The target is the ferredoxin subunit of a non-heme iron oxygenase, a kind of small protein that carries electrons. The binding site is mostly loop, with a histidine and several hydrophobic side chains, and the binder is a nanobody.

Target sequence: MAFIEVAKLKDLEPGQAKHVKANNQEIAIFNVDGNIYATTNICLHVGGPLGEGNLEGNTITCPWHGWQYDVINGQCKTIPTFKLQTYKVKIENGKIMVDV

Starting nanobody: QVQLQESGGGLVQAGGSLRLSCAASGRTSSIDVIGWFRQAPGKEREFVATVSVILGITVYADFVKGRFTLSRDNAKNMVYLQMNSLKPEDTAVYYCGALALPPGSTPDDFDMYWGQGTQVTVSS

The two are predicted to dock like this:
């Protein structure tokens, strides 16, 4: 596992979500009031792209069927038995780094 | 509705393997997601591995780390979990779970269907 640059911090504004790829993994990154979080991009329903969804506060809504998740801890709010894989994030020299 | 029946649980030594089976019956065409969940004593039920029926996308919980493999036999309406390199912390009741979303439903209308569970016990 290693930290890999997936984006520039300037390219992910507060309230934005983005789909990125690292080490053949589909990852979603989120800016929640200046704090950057990362989860799998793969919605646990039927695989919808979480990074293309609507982020409100710390809640991402999948654009396909509206499943909702807490992006900080990965908890599925729609069906509580589900939890997303999350990834460690650090900011280094204006770069968003994800530990994959 | 949807009925699920698990089998294949048992007692196994650490490092061993088990294969769980789930037979689905009833309105199986309404299933969007099917797979495996587990509940250890004193813990909440947690996702292990699921597959989206239409897209065939399989997802695994972080703790699986390549040790478990979900597979399907659609002709028999069977879903399997091959569990290898078992650890004592894998001890739990394993449930087959299916999610059906009726036409025109909102996310709050999702119906989860559960089997009765099958006990997996991994000894040191």
């Amino acid at each position: 596992m290693a930290f890999i640059e997936v984006a520039k911090l300037k390219d992910l504004e507060p309230g934005q979500a983005k789909h990125v790829k690292a080490n053949n993994q589909e990852i979603a990154i989120f800016n929640v009031d200046g704090n950057i979080y990362a989860t799998t991009n793969i919605c646990l329903h039927v695989g919808g792209p979480l990074g293309e969804g609507n982020l409100e506060g710390n809640t991402i809504t999948c654009p396909w069927h509206g499943w909702q998740y807490d992006v900080i801890n990965g908890q599925c709010k729609t069906i509580p038995t589900f939890k997303l894989q999350t990834y460690k994030v650090k900011i280094e020299n204006g770069k968003i780094m994800v530990d994959v | 509705q949807v009925q699920l029946q698990e089998s294949g649980g048992g007692l196994v030594q650490a490092g061993g393997s088990l294969r769980l089976s789930c037979a689905a019956s009833g309105r199986t065409s309404s299933i969007d997601v099917i797979g495996w969940f587990r509940q250890a004593p004193g813990k909440e039920r947690e996702f292990v591995a699921t597959v989206s029926v239409i897209l065939g996308i399989t997802v695994y919980a972080d703790f699986v780390k390549g040790r478990f493999t979900l597979s399907r036999d659609n002709a028999k309406n069977m879903v399997y979990l091959q569990m290898n390199s078992l650890k004592p912390e894998d001890t739990a009741v394993y449930y087959c779970g299916a999610l059906a979303l009726p036409p025109g439903s909102t996310p709050d209308d999702f119906d989860m269907y559960w089997g009765q569970g099958t006990q997996v016990t991994v000894s040191s």

Numbering runs sequentially along each chain, not by an antibody scheme. All structures and effects on binding here are computed, not measured.

At the start, the nanobody's CDR1 loop meets target H45, CDR2 reaches target L44, V46, W64 and F82, and CDR3 lies against target H45, W67 and I79. The framework adds contacts with target T81, F82 and Q85. Each step alters the working design, the best nanobody so far, and is compared with it.

The first step changes L to P at position 99, where the CDR3 leucine packs against target W67 and I79. Should we expect this to leave binding intact, or change it?

Prediction: change it, for the worse. No reliable pose emerges. Proline has less reach and restricts the backbone, so it probably cannot fill leucine's place.

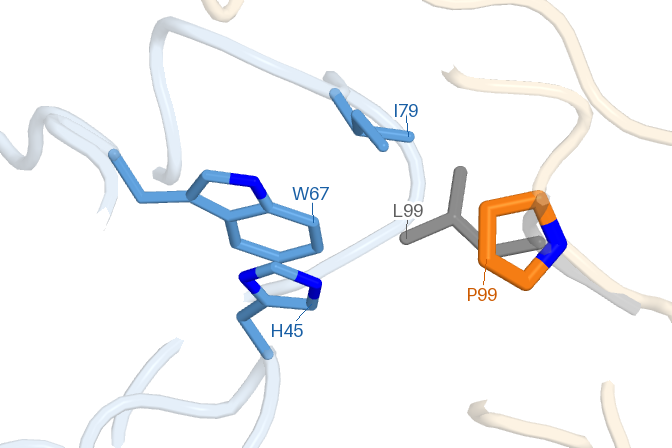
L to P at position 99 near target H45, W67 and I79, with the old side chain gray, the new one orange and target residues blue. In every panel, a dashed line is a polar contact in that particular model; some don't hold up in repeat predictions, and the text doesn't count them.

In CDR1, the aspartate at position 32 hydrogen-bonds to target H45. With D to G there, does the nanobody hold on more tightly?

Prediction: seemingly not; its grip loosens. The variant has no dependable pose. Glycine offers the histidine no side chain and may make the loop floppier.

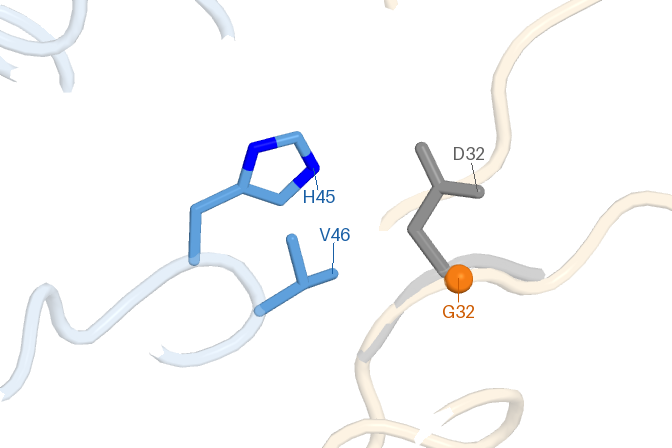
D to G at position 32, beside target H45 and V46.

Next come V to I at position 33 in CDR1 and T to S at position 50 in CDR2. The valine touches target H45, and the threonine target F82. True or false: this pair would outperform the working design.

Prediction: true, it would, and both changes are kept. The pose shifts, with both new side chains against target F82. The nanobody's L99 also reaches F82, and its M112 and W114 meet target T81. In exchange, its F47 loses a backbone hydrogen bond to T81, and its S52 and V59 stop packing on target V46 and L44, respectively. Closer packing around F82 may explain the gain, but this step cannot divide the credit.

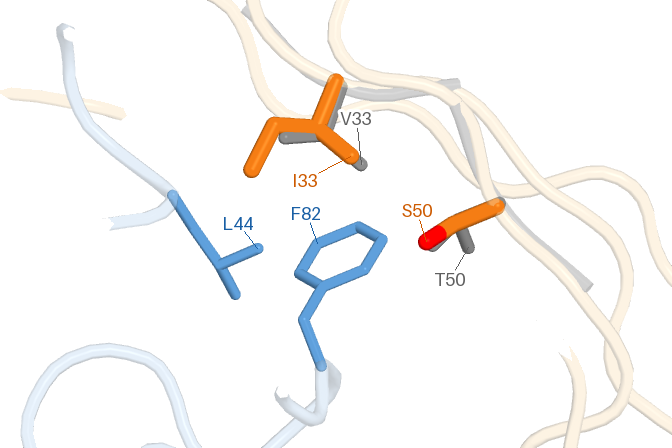
V to I at position 33 and T to S at position 50, with target L44 and F82.

The CDR2 valine at position 59 now only grazes target K83, L84 and Q85. Does V to D there show enhanced affinity?

Prediction: no, diminished. The model cannot place this variant with confidence. Despite the nearby lysine, a charge may be costly beside the target's leucine.

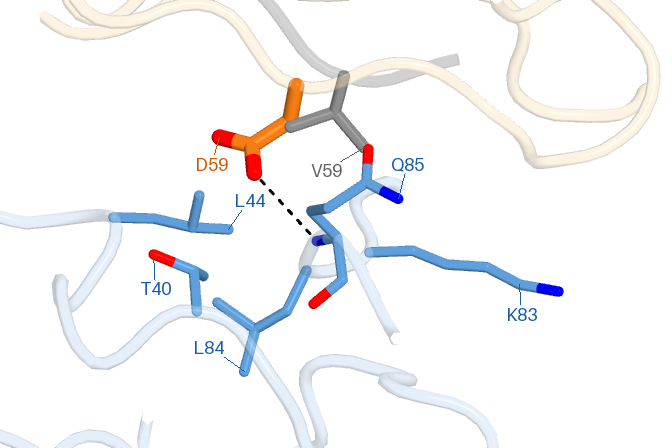
V to D at position 59, near target K83, L84 and Q85.

This step combines S to R at position 52 in CDR2 with D to S at position 108 in CDR3. The serine just brushes target L44, and the aspartate target H45 and H65. Should we expect binding to stay intact, or change?

Prediction: change, much for the worse. No trustworthy pose is found. Arginine may crowd the target's loop, or the lost negative charge may matter; either change could be responsible.

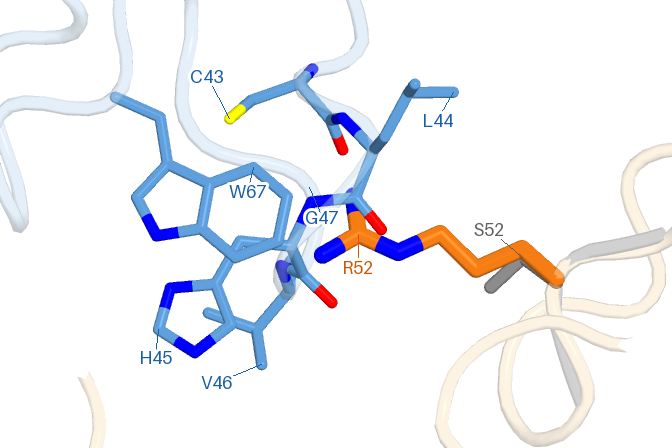
S to R at position 52, beside the target loop from C43 to G47 and W67.

The nanobody's serine at position 50 rests against target F82. Does S to G there make it hold on more tightly?

Prediction: seemingly not; its grip loosens greatly. The pose becomes uncertain. Removing even this small side chain could leave a gap by the ring or unsettle the nanobody's strand.

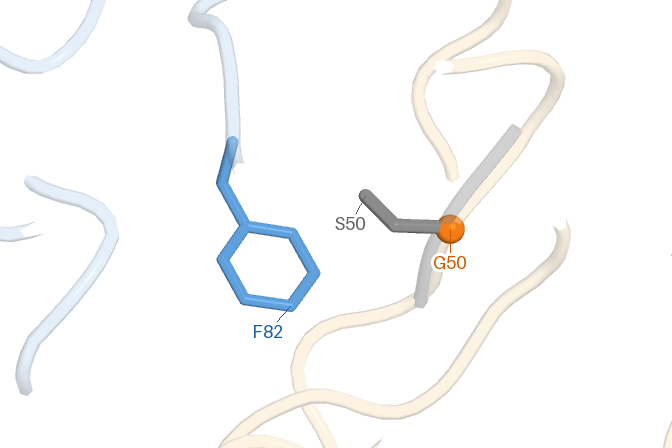
S to G at position 50, facing target F82.

In CDR2, the leucine at position 55 lies on target V46 and G47. True or false: L to N there would outperform the working design.

Prediction: false, it would underperform. No convincing pose comes out. Asparagine is about leucine's size but polar, and the target's valine side chain offers its amide no partner.

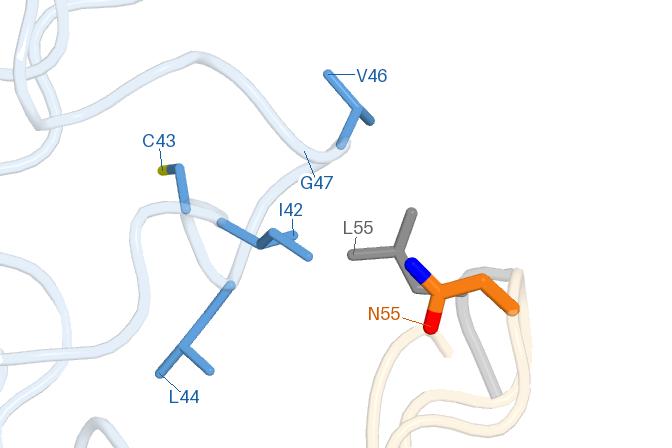
L to N at position 55, near target V46 and G47.

The CDR3 methionine at position 112 packs against target T81 and F82. Does M to S there show enhanced affinity?

Prediction: no, sharply diminished. The variant lacks a reliable pose. Serine is probably too short and polar to replace a long, flexible side chain that can mold itself to an aromatic ring.

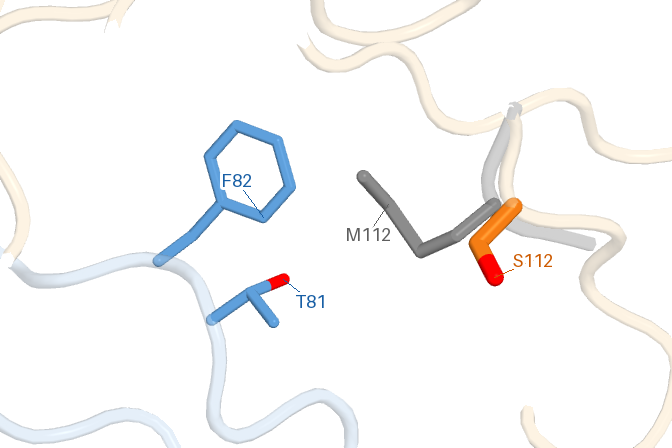
M to S at position 112, with target T81 and F82.

The nanobody's leucine at position 99 now contacts target I79 and F82. Should we expect L to S there to leave binding intact, or change it?

Prediction: change it, for the worse. The model settles on no firm pose. Together with the proline result, this suggests that the spot needs a sizable hydrophobic side chain.

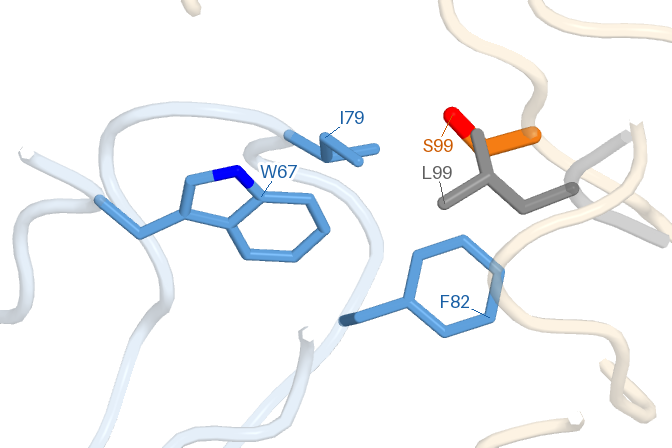
L to S at position 99, among target W67, I79 and F82.

Position 55 still carries the leucine that covers target V46 and G47. With L to A there, does the nanobody hold on more tightly?

Prediction: seemingly yes, by a wide margin, so alanine joins the working design. It keeps the contact with target V46. The nanobody's S52 now packs on target L44 and hydrogen-bonds to its backbone, and its I33 reaches target W67. Its F47 and F110 let go of target F82 and H45, respectively. A smaller group probably lets CDR2 settle closer while staying nonpolar, two things asparagine does not offer.

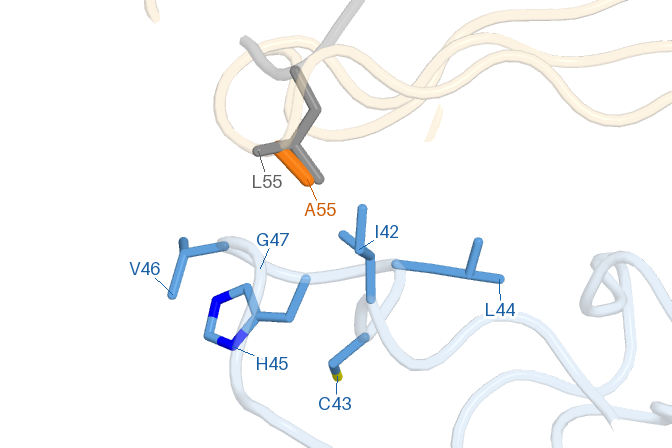
L to A at position 55, along the target loop from I42 to G47.

The nanobody's isoleucine at position 33 now nestles among target L44, W67 and F82. True or false: I to V, restoring the starting residue, would outperform the working design.

Prediction: false, it would badly underperform. No dependable pose remains. Valine is just one carbon smaller, but that reach seems necessary to bridge three hydrophobic neighbors. Here isoleucine matters in its own right.

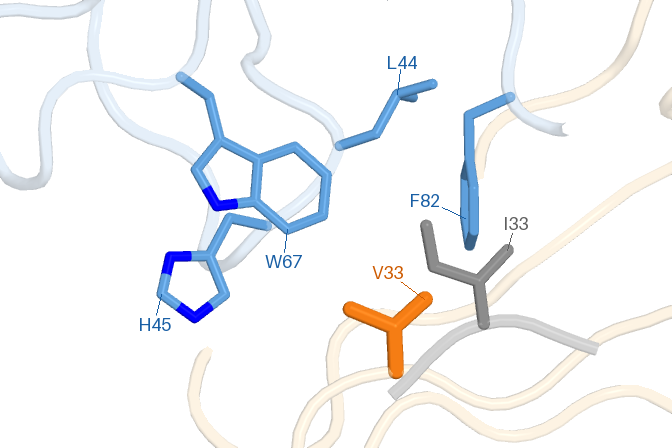
I to V at position 33, among target L44, H45, W67 and F82.

With alanine now at 55, the nanobody's serine at position 50 still touches target F82. Does S to G show enhanced affinity in this setting?

Prediction: no, greatly diminished again, and the pose is uncertain. The apparent need for a side chain here survives the adjustment in CDR2.

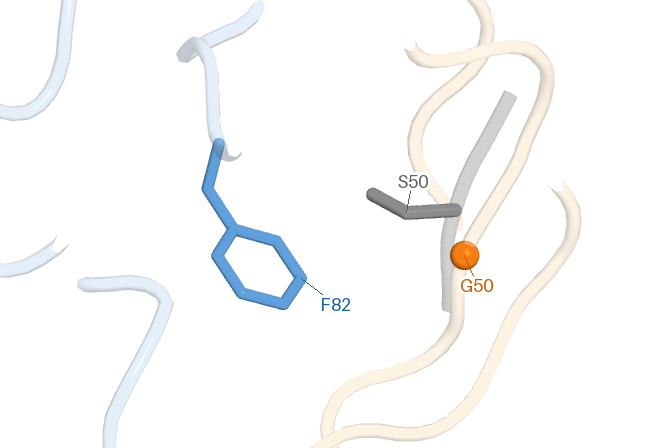
S to G at position 50, next to target F82.

Another step replaces that same serine on target F82, with S to E at position 50. Should we expect binding to stay intact, or change?

Prediction: change, for the worse. Glutamate still packs on F82 and adds a hydrogen bond to the backbone of target K83. That bond may not repay the cost of fitting a larger, charged group against the ring.

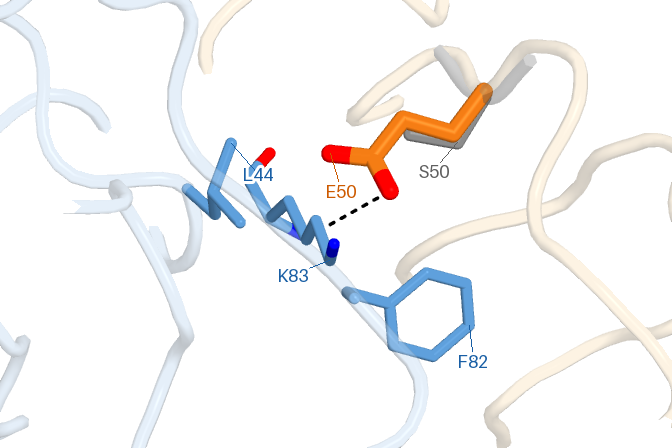
S to E at position 50, with target L44, F82 and K83.

The nanobody's aspartate at position 32 no longer has a consistent partner on the target. With D to Y there, does it hold on more tightly?

Prediction: seemingly yes, much more tightly, and tyrosine is carried forward. It packs against target H45 and V46. A broad ring can cover both, likely turning an idle position into useful contact surface.

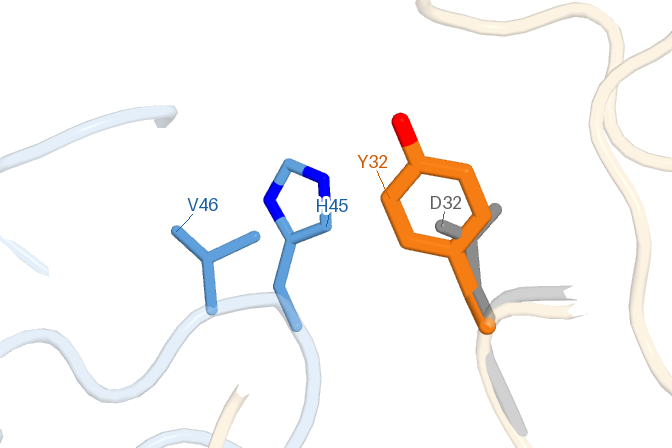
D to Y at position 32, by target H45 and V46.

Now take that tyrosine, lying over target H45 and V46. True or false: Y to K at position 32 would outperform the working design.

Prediction: false, it would underperform. Lysine makes no lasting contact with the target. Length alone seems insufficient, since a flexible, charged chain lacks the ring's flat face.

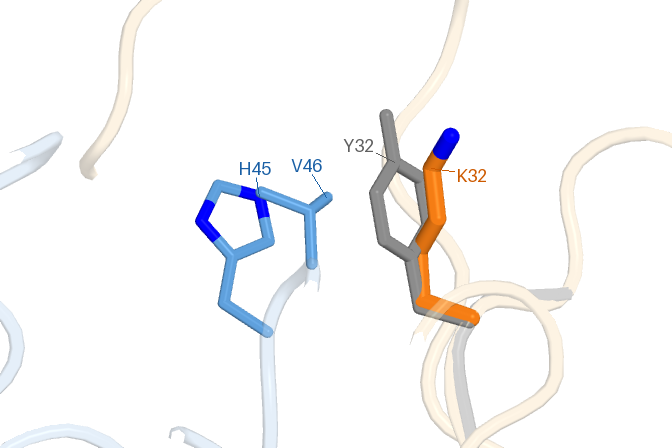
Y to K at position 32, by target H45 and V46.

The nanobody's valine at position 59 now packs against target L84 and Q85. Does V to L there show enhanced affinity?

Prediction: no, much diminished. Leucine touches the same two residues, so the contacts do not explain the drop. Valine's compact, branched shape may simply fit better.

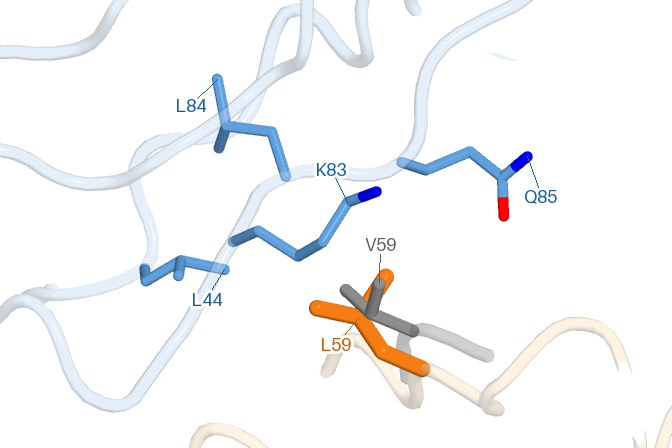
V to L at position 59, near target L44, K83, L84 and Q85.

Back at the serine facing target F82, the change is S to L at position 50. Should we expect binding to stay intact, or change?

Prediction: change, heavily for the worse. Leucine keeps the F82 contact, and the nanobody's I57 and F110 pick up target L44 and H45, respectively. But its V59 loses target L84, and its M112 and W114 lose target T81. The extra bulk may pry that side of the interface open.

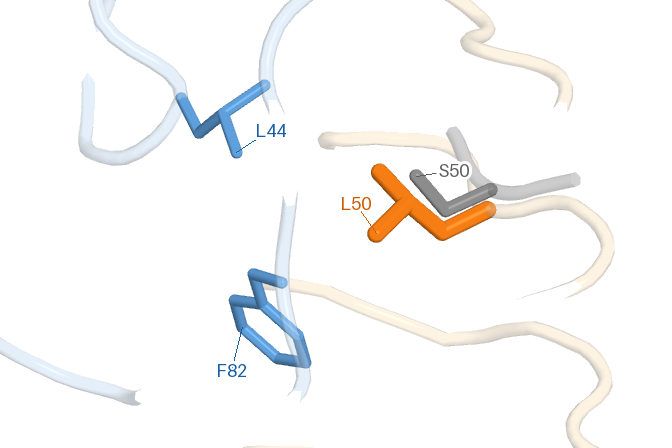
S to L at position 50, with target L44 and F82.

This step pairs S to I at position 50 with I to V at position 57, both in CDR2. The serine contacts target F82, and the isoleucine target I42. Does the variant hold on more tightly?

Prediction: seemingly not; its grip loosens markedly. Both positions keep their partners, but the nanobody's V59 leaves target L84 and its W114 leaves target T81. The resemblance to the leucine result hints at crowding at 50, though the change at 57 may contribute.

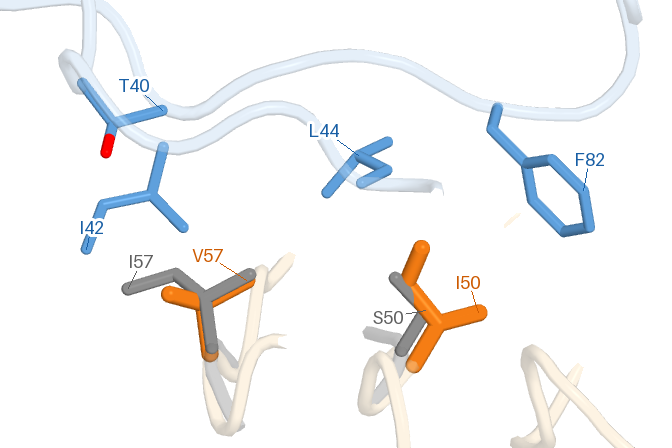
S to I at position 50 and I to V at position 57, with target T40, I42, L44 and F82.

The best design overall carries D to Y at position 32, V to I at 33, T to S at 50 and L to A at 55. It is predicted to bind far better than the start, with a confidently modelled interface.

Final nanobody: QVQLQESGGGLVQAGGSLRLSCAASGRTSSIYIIGWFRQAPGKEREFVASVSVIAGITVYADFVKGRFTLSRDNAKNMVYLQMNSLKPEDTAVYYCGALALPPGSTPDDFDMYWGQGTQVTVSS

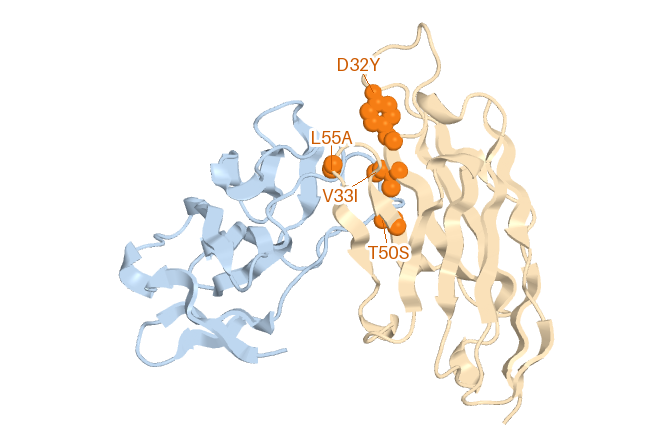
The final complex, with the target pale blue, the nanobody pale orange and side chains that differ from the start as orange spheres.

The predictions favor a binder that covers the target's hydrophobic residues with carefully sized side chains. Around target L44, W67, I79, T81 and F82, they favor isoleucine at nanobody position 33, leucine at 99 and methionine at 112. The nanobody's F37, F110 and W114 also pack here, though they were never varied. Along target L44 to V46, the preferences are an aromatic ring at 32 and a small nonpolar group at 55, with serine at 52 bonding to the target's backbone.

Fit appears especially strict at nanobody position 50, where serine against target F82 beats both glycine and larger residues, and at 59, where compact valine suits target L84 and Q85. The computed results argue against shortening the central hydrophobic side chains, putting charges at 32, 50 or 59, and adding bulk where a small residue already fits.